# Mutations at the interface between a nanobody and a Nocardia TetR family regulator

The starting design was a 122-residue nanobody (VHH) placed against a largely helical surface of a TetR family transcriptional regulator from Nocardia. All structures and effects described here are predictions from a structural model, plausible but unverified by experiment. Residues are numbered sequentially along each chain, not by an antibody scheme.

Target sequence: MRGNDSGSDPKSVMRLGFELAIVLLDATEAVATQALERLEVAAGDWARDGVPIDTVQHAIHRGVKVSLDRIDPTGERGCADRAFLVDMLDLLTSTVSRAYVAAIQDP

Starting design: EVQLQASGGGLVQAGGSLRLSCAASGSNLTVLSMAWYRQSPGKERELVAKSFLFRTSYADSVKGRFTISNDAAKNTVDLQMNSLKPEDTAVYYCNANARVYRRGSAYSENVWGQGTQVTVSS

Predicted starting complex, target first:
Amino acid sequence: MRGNDSGSDPKSVMRLGFELAIVLLDATEAVATQALERLEVAAGDWARDGVPIDTVQHAIHRGVKVSLDRIDPTGERGCADRAFLVDMLDLLTSTVSRAYVAAIQDP
Amino acid sequence: EVQLQASGGGLVQAGGSLRLSCAASGSNLTVLSMAWYRQSPGKERELVAKSFLFRTSYADSVKGRFTISNDAAKNTVDLQMNSLKPEDTAVYYCNANARVYRRGSAYSENVWGQGTQVTVSS
Repeated sequence: MRGNDSGSDPKSVMRLGFELAIVLLDATEAVATQALERLEVAAGDWARDGVPIDTVQHAIHRGVKVSLDRIDPTGERGCADRAFLVDMLDLLTSTVSRAYVAAIQDP
Repeated sequence: EVQLQASGGGLVQAGGSLRLSCAASGSNLTVLSMAWYRQSPGKERELVAKSFLFRTSYADSVKGRFTISNDAAKNTVDLQMNSLKPEDTAVYYCNANARVYRRGSAYSENVWGQGTQVTVSS
């Protein structure tokens, strides 16, 4: 699989953020863990390829925002889903940051 | 390298409340799940409540009485125990699964805290 160029593409990164937000909303633990591992690997590759971390973080934010815009903001269910996506934004951006830091420490 | 510090517990009368706390510490980690288990004498350790990525689940015997809450900034999970019954008497243990980031890699750790006694008198 030859994904480095497509992995650096802004649309691909934004799609990843949206897909992760959707997957994590309804995922089992196994699926959610796998999705986070994919993000960790991708972030490490982006760091080594010199992709600016801001490019990745902005793409994640835009992807989660698309998910937020699709939720009915009213009612108990909508409030809970919105809160979950905000927490998810924290998790996704923190994961990328930690993977970038770890990649810098590699030798 | 991930360590769990549990606190709380003690003696309380039936109908009372207690709050347990569990904090995860370690460098450069993401806590994926934290859970509370309990073990009564002569019985197997059973899952009481679990928080995984901001979702919660409970054993049937504690639903509506116990509430697990997560503070990601502090890497802590609390178990608020209300309407306590003598049957809730047990040693309570916290457990965490975390992703640890080191030298360009990540790996999972599953860690147990020390037990804390909860005793509910009739």

CDR1 lay against target R98. In CDR2, K50 formed a salt bridge with target E29, while F52, L53 and F54 covered a mostly nonpolar patch that included target A32, L36, M88 and L91. Binder R55 hydrogen-bonded to the target backbone around L25. In CDR3, R99 paired with target E37 and E40, and Y101 lay between target E40 and R98.

Each design was compared with the reference, meaning the best design up to that point.

## CDR1 and CDR3 between target E29 and R98

The first design carried L29M/T30Q/S108G. The binder's L29 backbone and T30 had both hydrogen-bonded to target R98, while S108 had no lasting contact. What these mutations did was boost predicted binding, and the design became the reference. M29 kept the backbone bond, Q30 hydrogen-bonded to target T95 and R98 and lay against L91, and binder L32 gained contact with target L36. The longer reach of glutamine plausibly helped, although it was not tested alone.

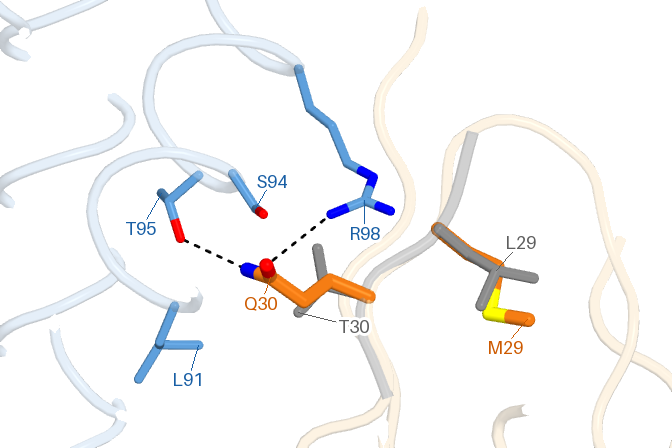
T30Q and L29M beside target L91, S94, T95 and R98, with old side chains in gray, new ones in orange and target residues in blue. Only one of the repeated predictions is pictured each time, with dashes for its possible hydrogen bonds; the text goes by what most predictions agree on, which may be fewer bonds.

S33D replaced a serine that only grazed target E29. By the model's reckoning, the variant was a weaker binder than the reference. D33 made no lasting contact, and binder L32 lost target L36. A carboxylate so close to the target's glutamate was probably repelled.

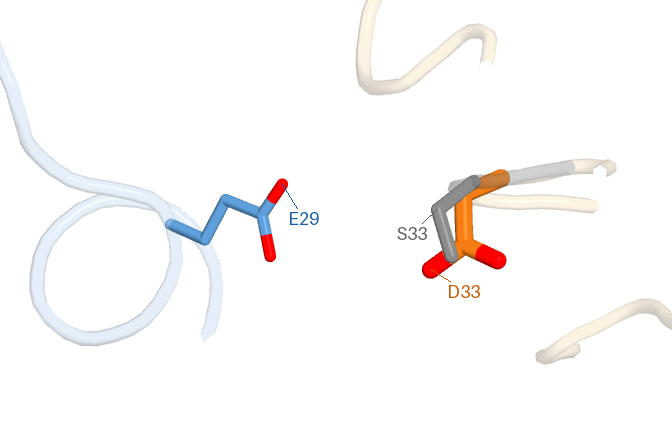
S33D beside target E29.

Y101Q/R102I altered a tyrosine that hydrogen-bonded to target E40 and rested against R98, and an arginine that brushed target A102. The pair rendered the binder less potent in the prediction. Q101 kept the bond to E40 but lost R98, I102 found no partner, and binder G104 lost its backbone bond to target A102. Removing the aromatic ring may have been the main cost.

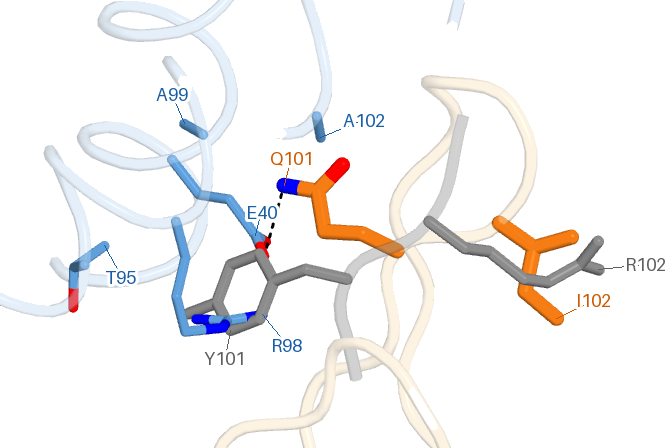
Y101Q and R102I near target E40, T95, R98 and A102.

N28D/N97A/R102G changed residues in marginal contact with target R98, E29 and A102, respectively. Together they left predicted binding about as it was, and none was retained. In a shifted pose, D28 formed a salt bridge with target R98, A97 met target E29, and the G102 backbone bonded to target E40. Binder M29 and Q30 lost contacts with R98, so gains and losses may have cancelled.

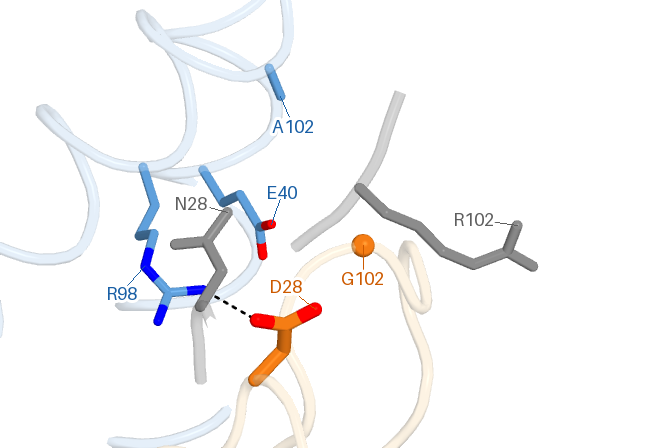
N28D and R102G with target E40, R98 and A102.

## CDR2 and its neighboring loops

M29E/F52Q replaced the methionine whose backbone bonded to target R98 and the phenylalanine that covered target E29 and A32. The model judged this variant a far weaker binder and could not place it reliably. Loss of the ring from a nonpolar surface is a likely cause, but the new charge at binder position 29 could also have contributed.

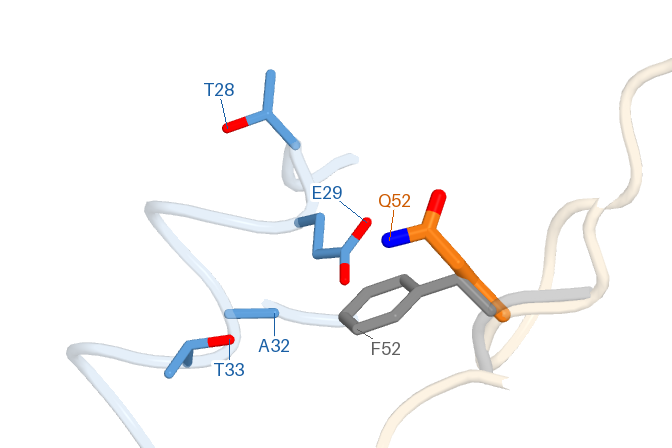
F52Q laid onto the reference pose, with target T28, E29, A32 and T33.

In L53V/R103N, the original leucine had rested on target L91 and the arginine on target D106. These mutations made the binder less potent, as modelled. V53 only skimmed target D87, M88 and L91, N103 scarcely reached D106, and the bond from binder G104 to target A102 disappeared. Valine was probably too short, though both loops lost contact.

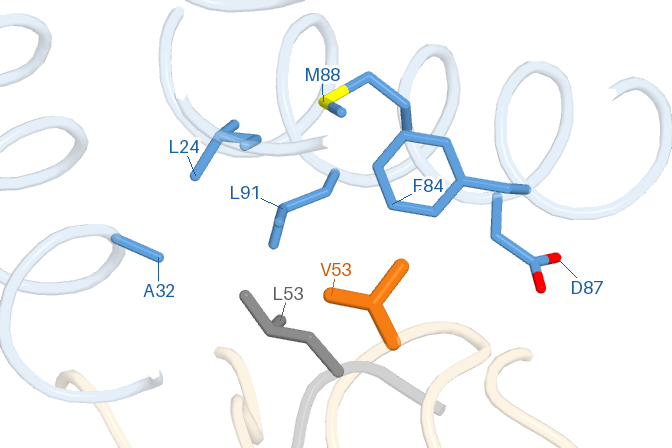
L53V among target F84, D87, M88 and L91.

L32F/R103N/G104H altered the binder's contacts with target L36, D106 and the A102 backbone, respectively. The effect was a large drop in predicted binding, with no dependable pose. Larger rings at positions 32 and 104 may have crowded the interface, but the individual effects could not be separated.

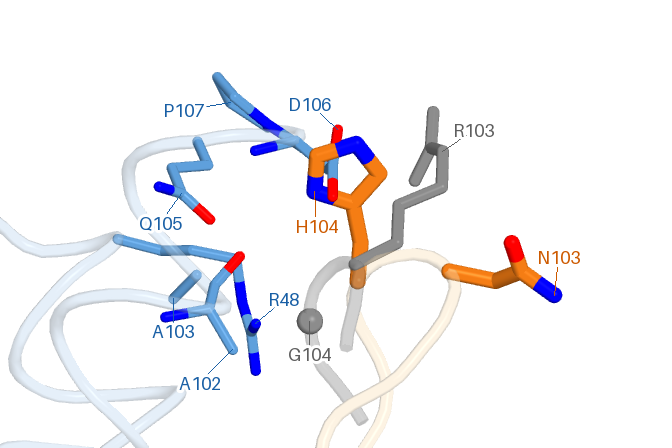
G104H and R103N laid onto the reference pose, near target A102, Q105 and D106.

L53T/R103G again changed the residues lying against target L91 and D106. By the model's estimate, this variant also bound more weakly than the reference. T53 still touched L91, but G103 nearly lost D106 and binder G104 lost its backbone bond. New CDR1 hydrogen bonds to target L91 and Q105 evidently did not compensate for the smaller side chains.

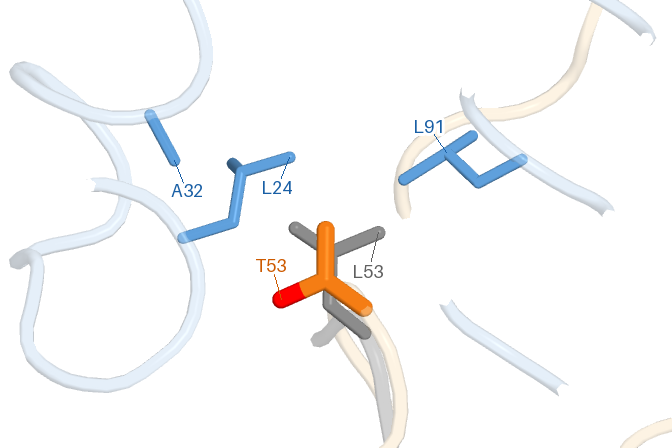
L53T with target L24, A32 and L91.

N28D was then made alone, at the asparagine that brushed target R98. It left the binder neither more nor less potent in the model, and the reference stood. D28 remained in marginal contact, without the salt bridge seen in the shifted pose. A complementary charge apparently added little at this edge of the site.

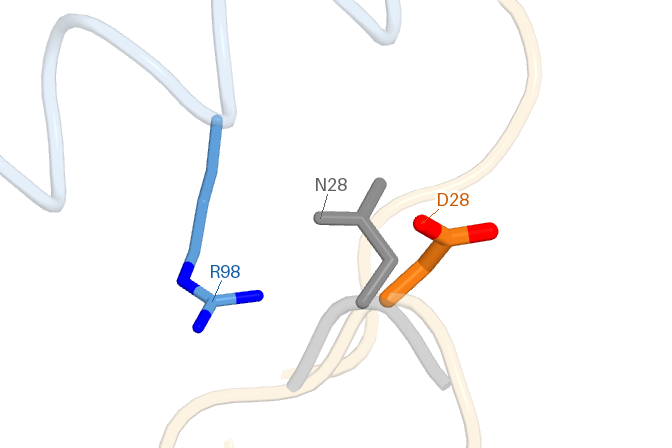
N28D beside target R98.

## CDR2 along target A80 to L91, and CDR3 near E40

F54S/N97A replaced a phenylalanine lying on target D87 and M88 and an asparagine that grazed target E29. The pair raised predicted binding, and this design became the reference. S54 sat against target A83 and hydrogen-bonded to the F84 backbone and to D87, which its own backbone also engaged. Binder F52 gained target T28 and F84, although Y101 and G104 lost hydrogen bonds. A97 remained peripheral, which points to the serine as the likelier cause without isolating it.

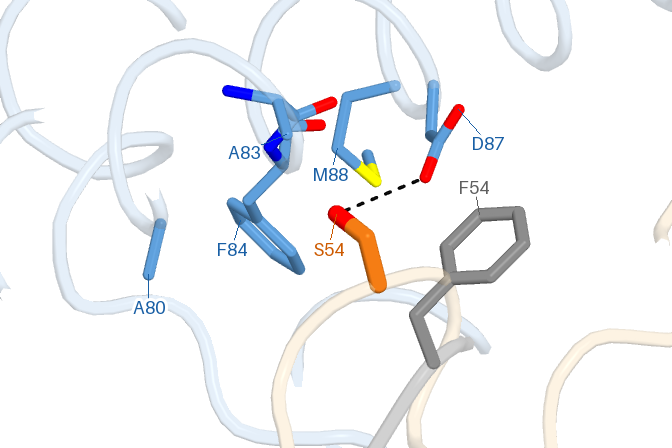
F54S against target A80, A83, F84, D87 and M88.

L53A truncated a leucine that now touched target F84, D87, M88 and L91. According to the model, the variant was a far weaker binder. A53 reached only F84, while binder L32 lost target L91 and F52 lost target T28. This single mutation suggested that leucine was needed to fill the hydrophobic patch, consistent with the valine and threonine designs.

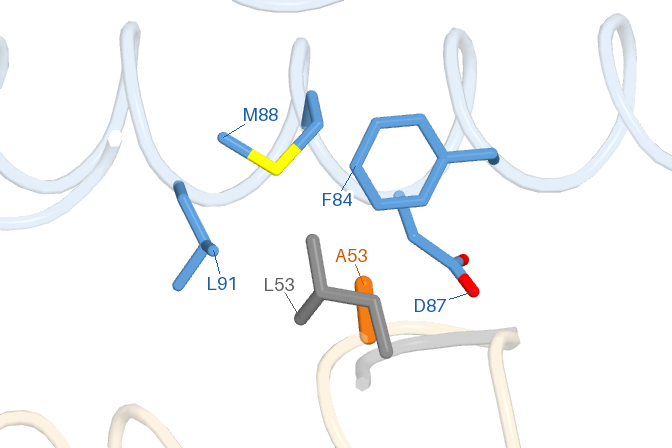
L53A facing target F84, D87, M88 and L91.

R55M/R99W removed two arginines. R55 had bonded to the target L25 backbone, paired with D81 and lain on F84, while R99 had paired with target E37 and touched L36. The mutations rendered the binder far less potent in the prediction, and no reliable pose emerged. Neither replacement could form a salt bridge, which probably mattered on this acidic surface, but the share of each was unresolved.

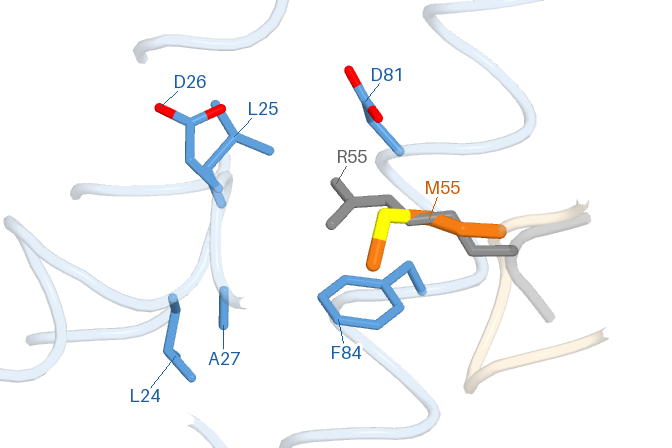
R55M laid onto the reference pose, with target L25, A27, D81 and F84.

R102G, this time alone, removed a side chain that had no lasting target contact. It improved predicted binding and was carried into the new reference. The G102 backbone hydrogen-bonded to target E40, binder N28 bonded to target R98, and R99 gained target T33. Glycine may have let the loop turn its backbone toward E40. The same bond had brought no net gain in N28D/N97A/R102G, so the benefit seemed to depend on the surrounding sequence and pose.

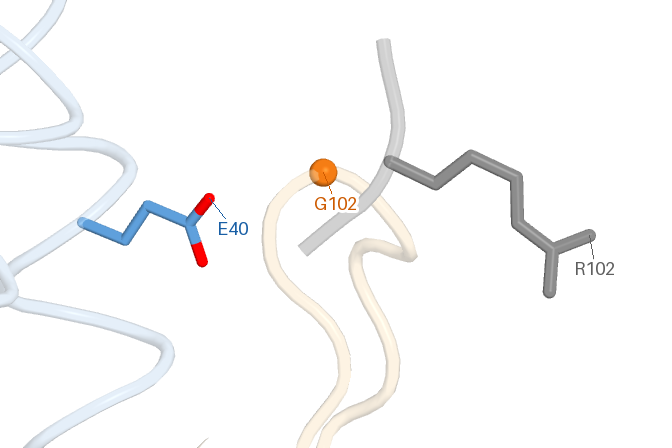
R102G beside target E40, with the previous binder laid onto the new pose.

## Binder position 54

S54Y replaced the serine that hydrogen-bonded to target F84 and D87. By the model's reckoning, the variant was far weaker than the reference. Y54 touched target A83 and D87 but kept none of those bonds. The ring was probably too bulky for such a close approach to the helix.

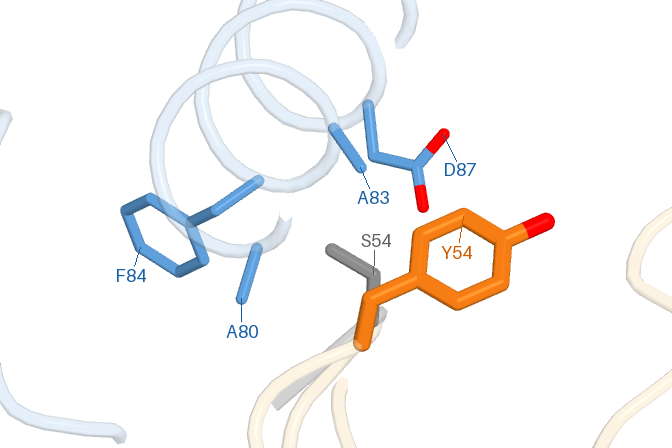
S54Y against target A80, A83, F84 and D87.

S54L/S105R changed the same serine and another that brushed target E37. The pair made the binder much less potent, as computed. The pose shifted, L54 merely rested on target D87, R105 found no steady partner, and binder L32 lost target A32 and T33. Like tyrosine, leucine was probably too large, and its side chain could not hydrogen-bond, although S105R may have added to the loss.

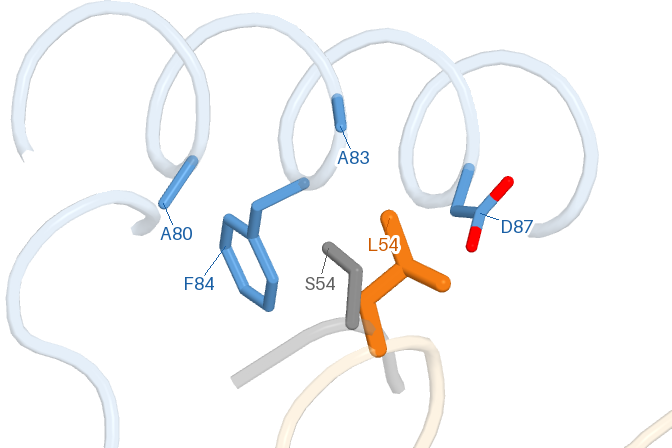
S54L against target A80, A83, F84 and D87.

S54N/Y107D paired another replacement of that serine with the loss of a tyrosine that grazed target T33. It left predicted binding essentially unchanged and was not adopted. N54 hydrogen-bonded to the target A80 backbone and lay against F84, while D107 stayed peripheral. A compact polar side chain apparently could substitute for serine by bonding elsewhere on the helix.

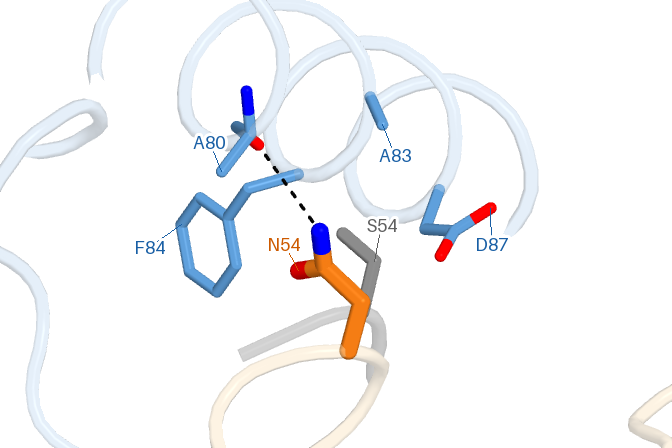
S54N against target A80, A83, F84 and D87.

## The complete interface

The best design carried L29M/T30Q/F54S/N97A/R102G/S108G. It had a confidently modelled interface and was predicted to bind far better than the starting design.

Final design: EVQLQASGGGLVQAGGSLRLSCAASGSNMQVLSMAWYRQSPGKERELVAKSFLSRTSYADSVKGRFTISNDAAKNTVDLQMNSLKPEDTAVYYCNAAARVYGRGSAYGENVWGQGTQVTVSS

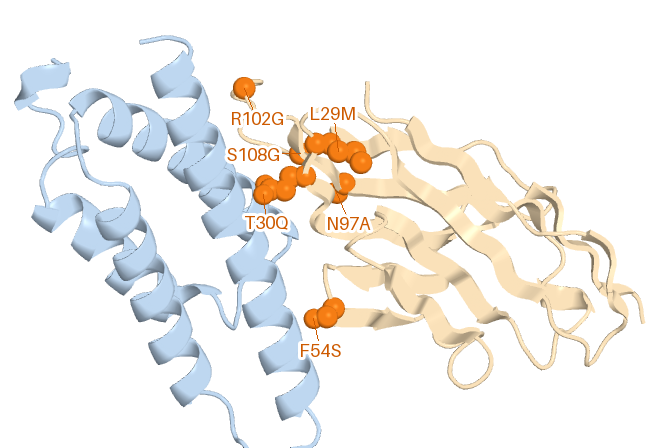
The final complex, with the target in pale blue, the binder in pale orange and side chains that differ from the start as orange spheres.

The predictions favored a hydrophobic center, with binder L53 covering target F84, M88 and L91, flanked by F52 and L32 against target A32 and its neighbors. Beside this center they favored a small polar residue at binder position 54, serine or possibly asparagine, bonded to the target helix. Binder K50, R55 and R99 supplied positive charge for target E29, D81 and E37/E40, respectively, though none was tested alone. Further out, the preferred design had Q30 reaching target L91 and T95, Y101 against target R98, and glycine at position 102 offering its backbone to target E40.

The predictions argued against shortening binder L53, placing bulky residues at position 54 or putting an acid at position 33 next to target E29. With less certainty, because these mutations came in combinations, they also disfavored replacing the rings of F52 and Y101, removing R55, R99 or R103, and enlarging L32 or G104.